# A nanobody interface with an HxlR-type helix-turn-helix protein

## Sequences and site

Target, an HTH hxlR-type domain-containing protein from candidate division MSBL1 (possibly one domain of it): MNEDKVVSAMDNLLCRKWTLRLLMNLQANSPRRFNEISNDLSGISSKTLSKRLKTLKAKSIIKRKSYSEIPPRVEYSLTEKGEKLIKSFDDVMKWAENWM

Starting binder, a nanobody (VHH) of 126 residues: QVQLVESGGGSVQAGGSLRLSCAASGNTDSLKIYGWFRQAPGKEREGVAALNRVLLVVYYADSVKGRFTVSLDNAKNTVYLQMNSLKPEDTALYYCAAGTRLEWRNLLRPELYDYWGQGTQVTVSA

Co-folded model of the target and the binder:
């Protein structure tokens, strides 16, 4: 495995502000609409949220489902890859609780 | 120690709205999670909505998703429960709770919470 590619992917994905909070919110309350996520993540701009969602979708960590309704309904949820990713944080969160 | 004081309960017709408030005082910097629970007569206490103030993770019972919103004002140490589209089944004594452990999963479990308010009554008439 190319260690530089792995570390770069983590920097560009997991270490960006809001990403962990976004994934944990989806894990807790999937599926969610854009405005529901925006309200949960107080202080996030719509531009930032849209950018995070696009990146996570491009990496197949979340999925976007659009429903033909009036007005249109769009929902976001975790994929299997996303579920496995967020589960890997259990040990990190236990470490943070004990040492921070 | 921490004290929690709920307010905003009352009577409302079905379809109406109420906003509950829970003011936290004392050693509030230690608090990591807040929850709203309710108990109807003859029923077990159940979780309604909760949040982790550090990660801003929110959690809702299926029965209230889309209708209730939990939020936090850190400056006032006050957690809110906005209840819209109320139904007679929402009639209950509503409790605010707070916990000191960093929890982010299954936040509607009462055993996670160290401090509890005395409750505020919500009554929804048909």
């Amino acid at each position: 495995m190319n260690e530089d590619k792995v570390v770069s992917a983590m920097d560009n994905l997991l270490c960006r502000k809001w990403t962990l909070r976004l994934l944990m919110n989806l894990q807790a309350n999937s599926p969610r609409r854009f405005n529901e996520i925006s309200n949960d993540l107080s202080g996030i701009s719509s531009k930032t949220l849209s950018k995070r969602l696009k990146t996570l979708k491009a990496k197949s960590i979340i999925k976007r489902k659009s429903y033909s309704e009036i007005p249109p309904r769009v929902e976001y949820s975790l994929t299997e890859k996303g579920e496995k990713l967020i589960k890997s944080f259990d040990d990190v969160m236990k470490w943070a609780e004990n040492w921070m | 120690q921490v004290q929690l004081v709920e307010s905003g309960g009352g009577s409302v017709q079905a379809g109406g709205s109420l906003r509950l408030s829970c003011a936290a005082s004392g050693n509030t910097d230690s608090l990591k999670i807040y929850g709203w629970f309710r108990q109807a007569p003859g029923k077990e206490r159940e979780g309604v909505a909760a949040l982790n103030r550090v990660l801003l993770v929110v959690y809702y019972a299926d029965s209230v998703k889309g209708r209730f919103t939990v939020s936090l004002d850190n400056a006032k140490n006050t957690v809110y429960l906005q209840m819209n589209s109320l139904k007679p089944e929402d009639t209950a004594l509503y409790y605010c709770a707070a916990g000191t452990r960093l929890e982010w999963r299954n936040l509607l479990r009462p055993e996670l919470y160290d401090y509890w308010g005395q409750g505020t009554q919500v009554t929804v008439s048909a």

The site is mostly helical. It includes the target's stretch from Arg21 to Asn29, the loop residues Ser30 and Arg32, a patch at Glu36, Asp40 and Leu41, and a helical face running from Ile86 to Asn98. Numbering is sequential along each chain and follows no antibody scheme.

All structures and outcomes here are model predictions, untested by experiment. Each design applies its replacements to the incumbent, the best binder so far, and is compared with it. The first incumbent is the starting nanobody, which has no reliably modelled position on the target.

## The CDR2 and CDR3 loops

For the variant with Leu56 to Glu and Val58 to Ala, both in CDR2, the predicted affinity declines. The replacements add a negative charge and remove nonpolar surface. Neither this design nor its parent docks convincingly, so no particular contact can be blamed.

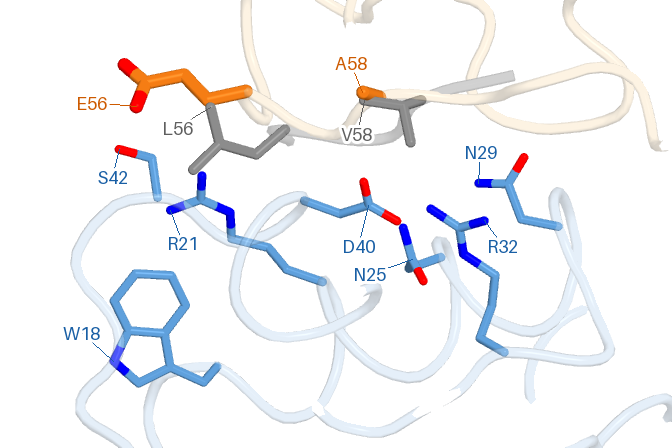
Leu56 to Glu and Val58 to Ala near target Arg21, Asn29 and Asp40, with old side chains in gray, new ones in orange and target residues in blue. The close-ups each come from a single predicted structure, whose polar contacts are dashed; some don't hold up in repeat predictions, and the text doesn't count them.

The result for Val54 to Ile, Leu55 to Ile and Val57 to Gly in CDR2, with Arg105 to Phe in CDR3, is that modelled binding deteriorates. Glycine removes a side chain and loosens the backbone, while phenylalanine trades a charge for a ring. The placement stays uncertain, and these effects cannot be separated.

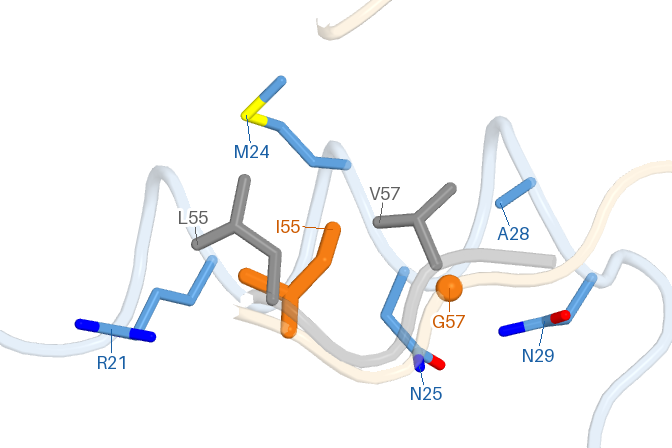
Leu55 to Ile and Val57 to Gly near target Arg21, Met24 and Asn25, with the old binder overlaid on the new pose.

Next come Leu55 to Trp and Val58 to Pro, with which predicted binding holds about level. Tryptophan offers a broad aromatic surface and proline restricts the CDR2 backbone, but the pair yields no well-defined complex. The starting sequence remains the incumbent.

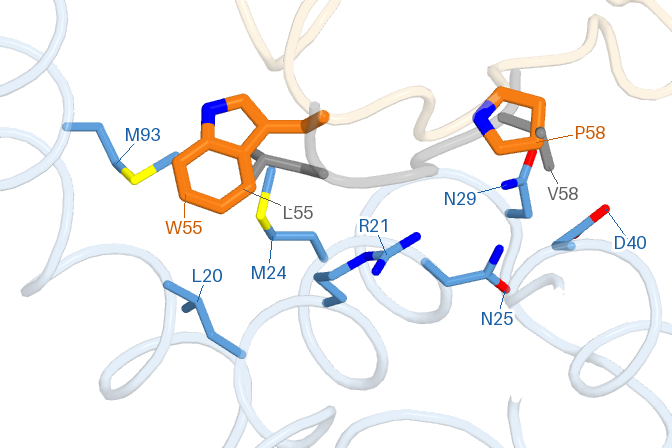
Leu55 to Trp and Val58 to Pro near target Met24, Asn29, Asp40 and Met93.

Carrying Leu56 to Arg in CDR2 and Arg101 to Trp in CDR3, the binder is predicted to underperform the incumbent. In effect, a positive charge moves from one loop to the other. There are no dependable contacts to explain the decline.

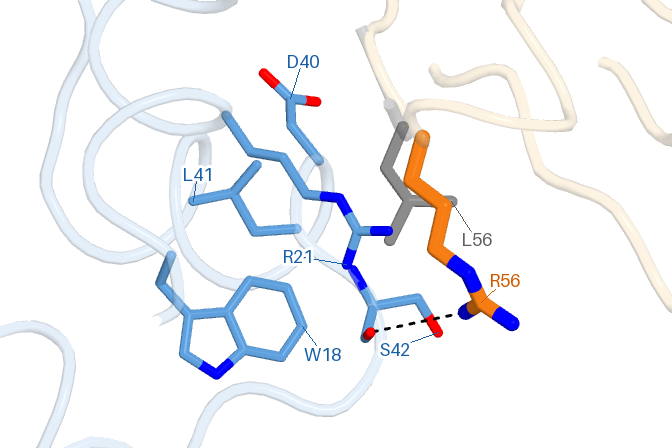
Leu56 to Arg near target Trp18, Arg21 and Asp40.

The variant combining Leu55 to Ile, Tyr59 to Phe, Arg101 to Tyr and Leu102 to Tyr is a weaker predicted binder than the incumbent. Its CDR2 replacements are conservative, whereas CDR3 gains adjacent aromatic rings. The added ring surface does not settle the nanobody on the target.

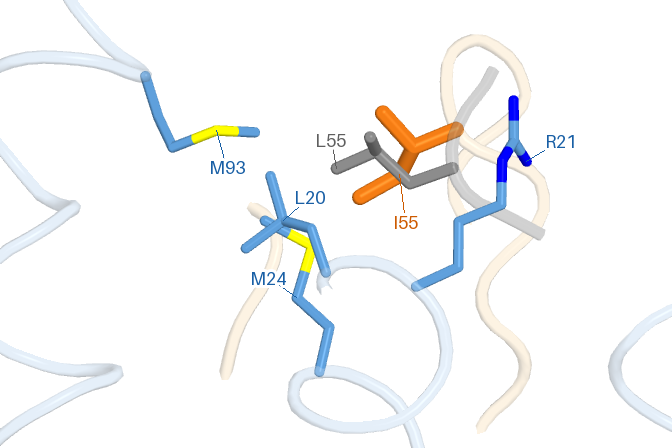
Leu55 to Ile near target Leu20, Arg21, Met24 and Met93.

With Val57 to Leu and Tyr59 to Arg, the computed affinity holds roughly steady. One CDR2 side chain lengthens and another exchanges its ring for a flexible cation. Because the docking remains unresolved, the tie says little about either position, and neither replacement is kept.

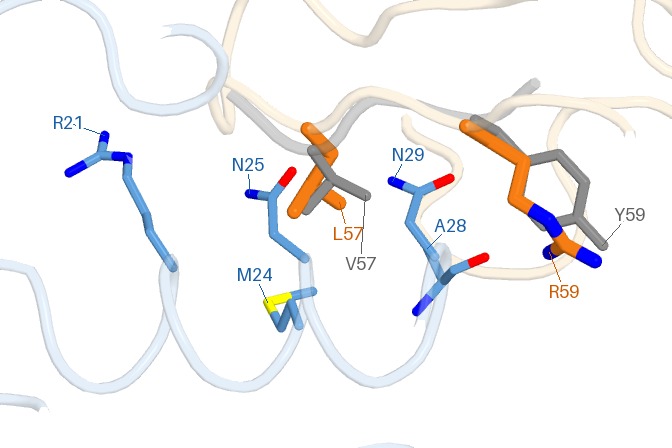
Val57 to Leu and Tyr59 to Arg near target Met24, Asn25, Ala28 and Asn29.

For Val58 to Tyr together with Arg105 to Asp, the finding is that predicted binding deteriorates. The design adds bulk to CDR2 and reverses a charge in CDR3. Without a trustworthy pose the cause is unclear, and the starting sequence stays in place.

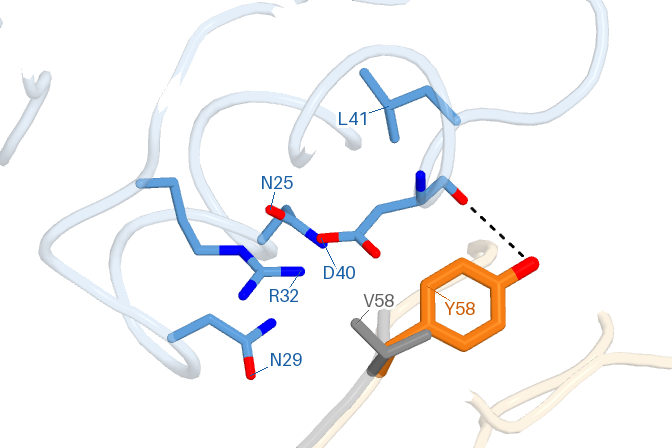
Val58 to Tyr near target Asn25, Asn29, Arg32 and Asp40.

The next design joins Leu55 to Trp, Val57 to Met, Val58 to Pro and Arg109 to Pro, and modelled binding improves. A defined interface now appears. The binder's Trp55 rests against target Met24 and Met93, whose flexible, sulfur-containing side chains suit an aromatic ring. Its Met57 lies against target Asn25, while Pro58 meets target Asp40 and forms a backbone hydrogen bond with Asn29. Pro109, in CDR3, makes no lasting contact.

Trp55 and Pro58 produced only a tie by themselves, so the gain appears to require Met57, Pro109 or both. This design becomes the incumbent, with all four replacements carried forward.

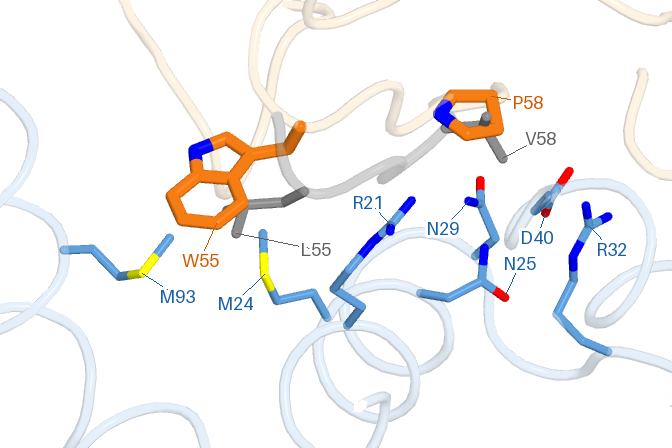
Leu55 to Trp and Val58 to Pro near target Met24, Asn29, Asp40 and Met93.

## Around binder positions 58, 59 and 102

With Pro58 to Gln, Tyr59 to Ile, Leu102 to Tyr and Arg105 to Gly, the binder is predicted to fall far short of the incumbent. Each replaced residue touches the target in the incumbent. Besides the Pro58 contacts, Tyr59 covers target Ala28 and Leu102 leans on target Glu97. The binder's Arg105 forms a salt bridge with target Asp90 and a backbone hydrogen bond with Gln27. With both loops altered, the defined pose disappears.

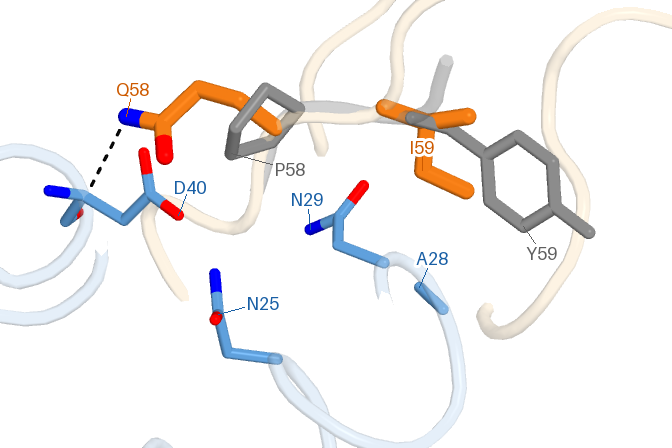
Pro58 to Gln and Tyr59 to Ile near target Ala28, Asn29 and Asp40.

The variant with Leu56 to Val, Pro58 to Gly, Tyr59 to Asn and Leu102 to Arg is expected to bind more weakly than the incumbent. Leu56 only grazes target Asp40, but the other replaced residues make firmer contacts, and the new design has no clear placement. Exchanging rigid proline for flexible glycine may let CDR2 lose its shape, although this is not tested alone.

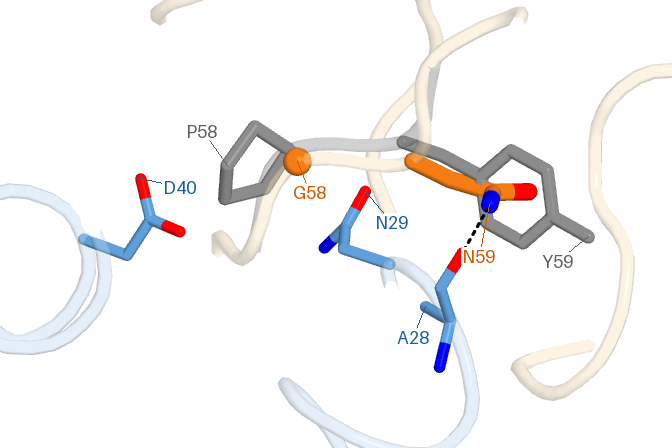
Pro58 to Gly and Tyr59 to Asn near target Ala28, Asn29 and Asp40.

For Pro58 to Val with Leu102 to Glu, the predicted affinity declines sharply. Position 58 returns to its starting residue, and an acid replaces the leucine that lies against target Glu97. Lost backbone restraint or repulsion between like charges could each explain why the binder no longer docks reliably.

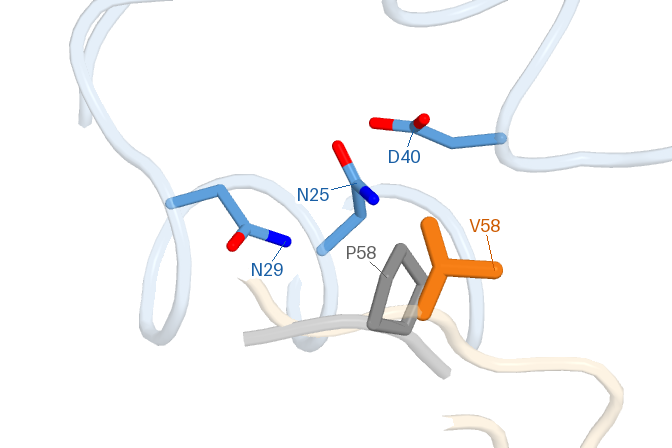
Pro58 to Val near target Asn25, Asn29 and Asp40.

## The loops and their margins

The outcome for Asn52 to Ser in CDR2 and Arg101 to Lys in CDR3 is that predicted binding improves greatly. Neither position holds a steady target contact before or after. Elsewhere, the binder's framework residue Tyr60 comes to rest against target Arg32, while its Arg105 loses packing against target Asp90. The smaller side chains may let the loops settle differently, but the contacts do not account for so large a gain. Both replacements enter the new incumbent.

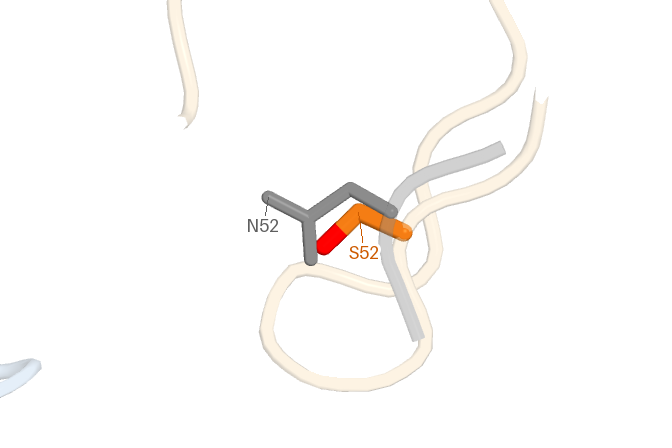
Asn52 to Ser, with no target residue close enough to be drawn.

When Tyr59 to Phe is paired with Leu102 to Tyr, modelled binding worsens markedly. Phe59 still covers target Ala28, so that contact needs no hydroxyl. Tyr102, however, only brushes target Met93 and Glu97, whereas leucine sits firmly against Glu97. A poor fit of the larger, stiffer ring is the likelier cause, though a cost from the missing hydroxyl at 59 is not excluded.

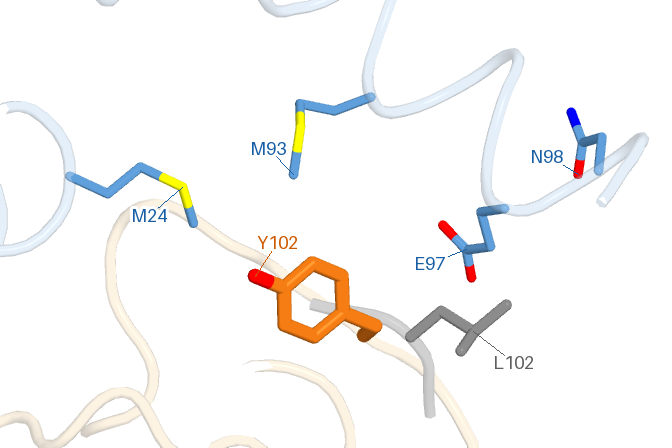
Leu102 to Tyr near target Met24, Met93, Glu97 and Asn98.

Bearing Pro58 to Thr and Tyr59 to Leu, the binder underperforms the incumbent by a wide predicted margin. The CDR2 segment that meets target Ala28, Asn29 and Asp40 loses both its proline and its aromatic ring, and the pose becomes uncertain. As CDR3 is unchanged, this adjacent pair evidently matters, though the share of each is unknown.

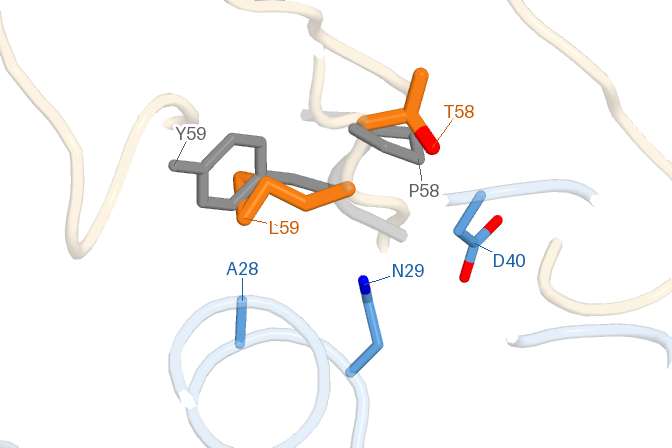
Pro58 to Thr and Tyr59 to Leu near target Ala28, Asn29 and Asp40.

The variant with Pro58 to His, Leu102 to Ile, Glu103 to Met and Arg105 to Asn is a far weaker predicted binder than the incumbent. Beforehand, the binder's Leu102 and, marginally, Glu103 touch target Glu97, and Arg105 makes its backbone hydrogen bond with target Gln27. Afterwards no contact can be assigned with confidence. Losing Pro58 again coincides with losing the pose, but the CDR3 replacements may contribute.

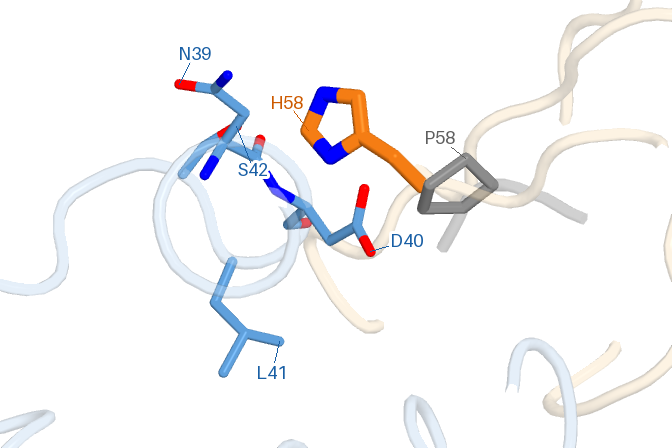
Pro58 to His near target Asn39, Asp40, Leu41 and Ser42.

For Ile33 to Asn in CDR1 and Pro110 to Gln in CDR3, the computed affinity improves. Both positions become polar, and neither engages the target consistently in either form. The binder's Lys65 even loses a hydrogen bond to the backbone of target Asn29. The contacts leave the gain unexplained, and an indirect effect on loop shape is possible. This design takes over as the incumbent.

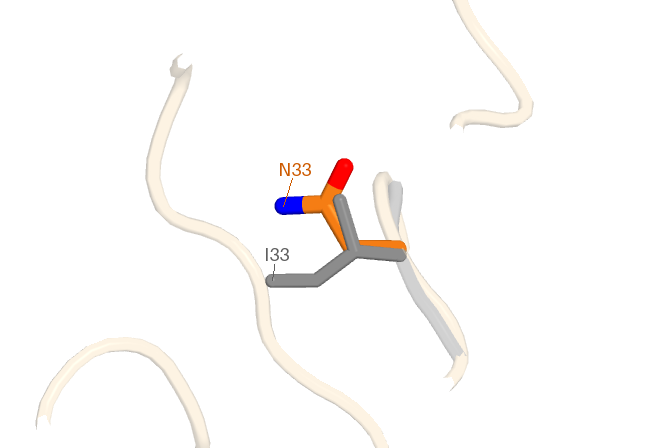
Ile33 to Asn, with no target residue near enough to appear.

## Residues facing the target's C-terminal helix

The result for Leu56 to Trp with Leu102 to Arg is that predicted binding deteriorates severely. Trp56 skims target Arg21 and Asp40 just as leucine does, and Arg102 lies against target Glu97 without forming a salt bridge. The binder's Lys65 regains its bond to the target Asn29 backbone, but other contacts go: Trp55 leaves target Ala96, Met57 leaves target Arg21, and Trp104 loses its hydrogen bond to target Asp90. The bulkier side chains may nudge these neighbours out of place.

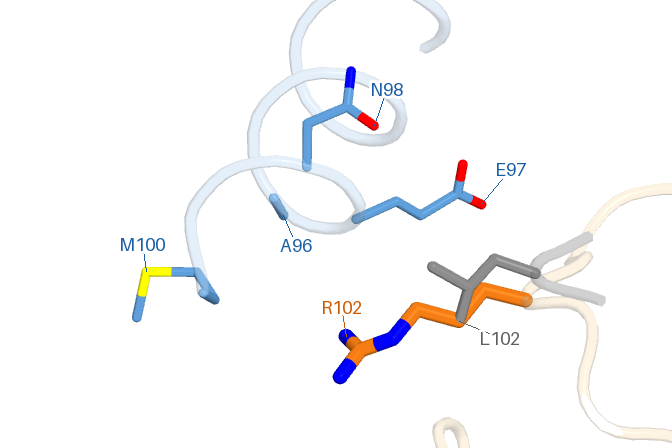
Leu102 to Arg near target Ala96, Glu97, Asn98 and Met100.

With Trp55 to Ala and Pro58 to Asn, modelled binding worsens steeply. In the incumbent, Trp55 spans target Met24, Met93, Ala96 and Glu97, and also hydrogen-bonds to Glu97. Alanine's methyl group can supply neither that surface nor that bond. The pose is no longer well defined, although the simultaneous loss of Pro58 prevents attributing this to the tryptophan alone.

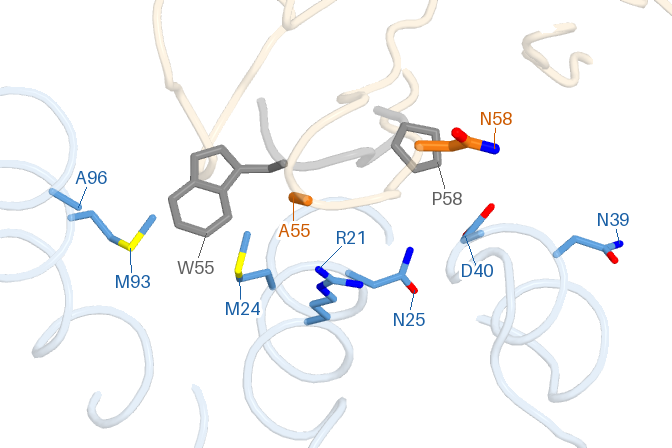
Trp55 to Ala and Pro58 to Asn near target Met24, Asp40, Met93 and Ala96.

Carrying Val54 to Lys, Leu102 to Arg, Glu103 to Lys and Trp104 to Tyr, the binder is predicted to perform far below the incumbent. Lys54 gives up valine's slight contact with target Glu97. Arg102 and Lys103 both lie against Glu97, and Arg102 also reaches target Met100, hydrogen-bonding to its backbone.

The original Trp104 contacts target Met24, Ile86, Asp90, Met93 and Glu97, with a hydrogen bond to Asp90. Tyr104 instead sits further along the helix, on Met93, Ala96 and Glu97, with a backbone hydrogen bond to Glu97. Meanwhile, the binder's Trp55 leaves target Met24, Met93 and Ala96 and gains Arg21, and its Lys65 bonds to the target Ala28 backbone. The new contacts apparently cannot repay the loss of tryptophan packing on the methionines.

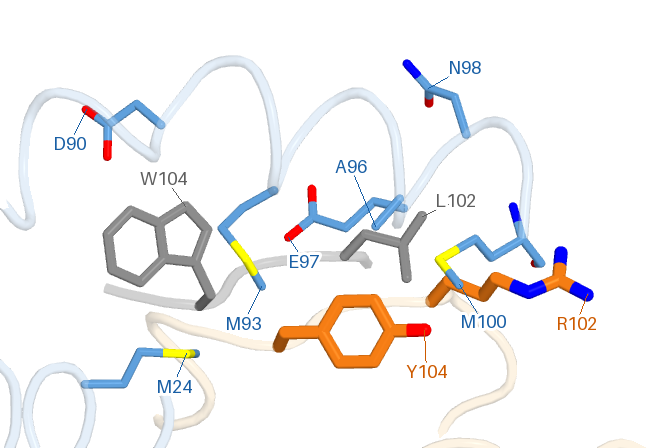
Trp104 to Tyr and Leu102 to Arg near target Met24, Asp90, Met93, Glu97 and Met100.

## The complete interface

The best design overall carries Ile33 to Asn, Asn52 to Ser, Leu55 to Trp, Val57 to Met, Val58 to Pro, Arg101 to Lys, Arg109 to Pro and Pro110 to Gln. It has a confidently modelled interface and is predicted to bind far better than the starting nanobody.

Final binder: QVQLVESGGGSVQAGGSLRLSCAASGNTDSLKNYGWFRQAPGKEREGVAALSRVWLMPYYADSVKGRFTVSLDNAKNTVYLQMNSLKPEDTALYYCAAGTKLEWRNLLPQELYDYWGQGTQVTVSA

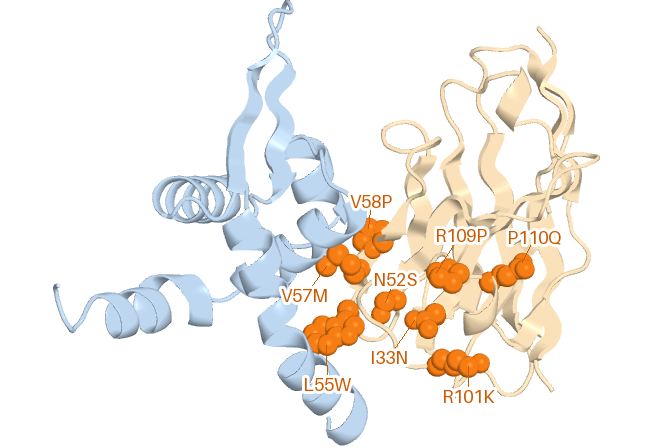
The final complex, with the target in pale blue, the binder in pale orange and side chains that differ from the start as orange spheres.

The predictions favor a binder that covers target Met24 and Met93 with large aromatic side chains. Trp55 and Trp104 do so while hydrogen-bonding to target Glu97 and Asp90, respectively. Beside them, a flexible nonpolar Met57 fits along target Arg21, Met24 and Asn25. A compact aliphatic Leu102 suits the contact with target Glu97, and a basic Arg105 pairs with target Asp90 while touching Lys87 and making a backbone hydrogen bond with Gln27.

At the other edge, the models favor proline at binder position 58, against target Asn29 and Asp40, and an aromatic ring at 59, over target Ala28. The framework extends this edge: Tyr60 meets target Asn29 and Arg32, and Lys65 meets target Asn29 and the Ser30 backbone. Outside the contact surface, Ser52 with Lys101 and Asn33 with Gln110 are favored as pairs.

The predictions argue against replacing Pro58, shrinking either tryptophan, putting bulky or charged residues at 102, or crowding positive charge around target Glu97. Each of these was tested alongside other replacements, so the evidence is firmer for the combinations than for any single residue.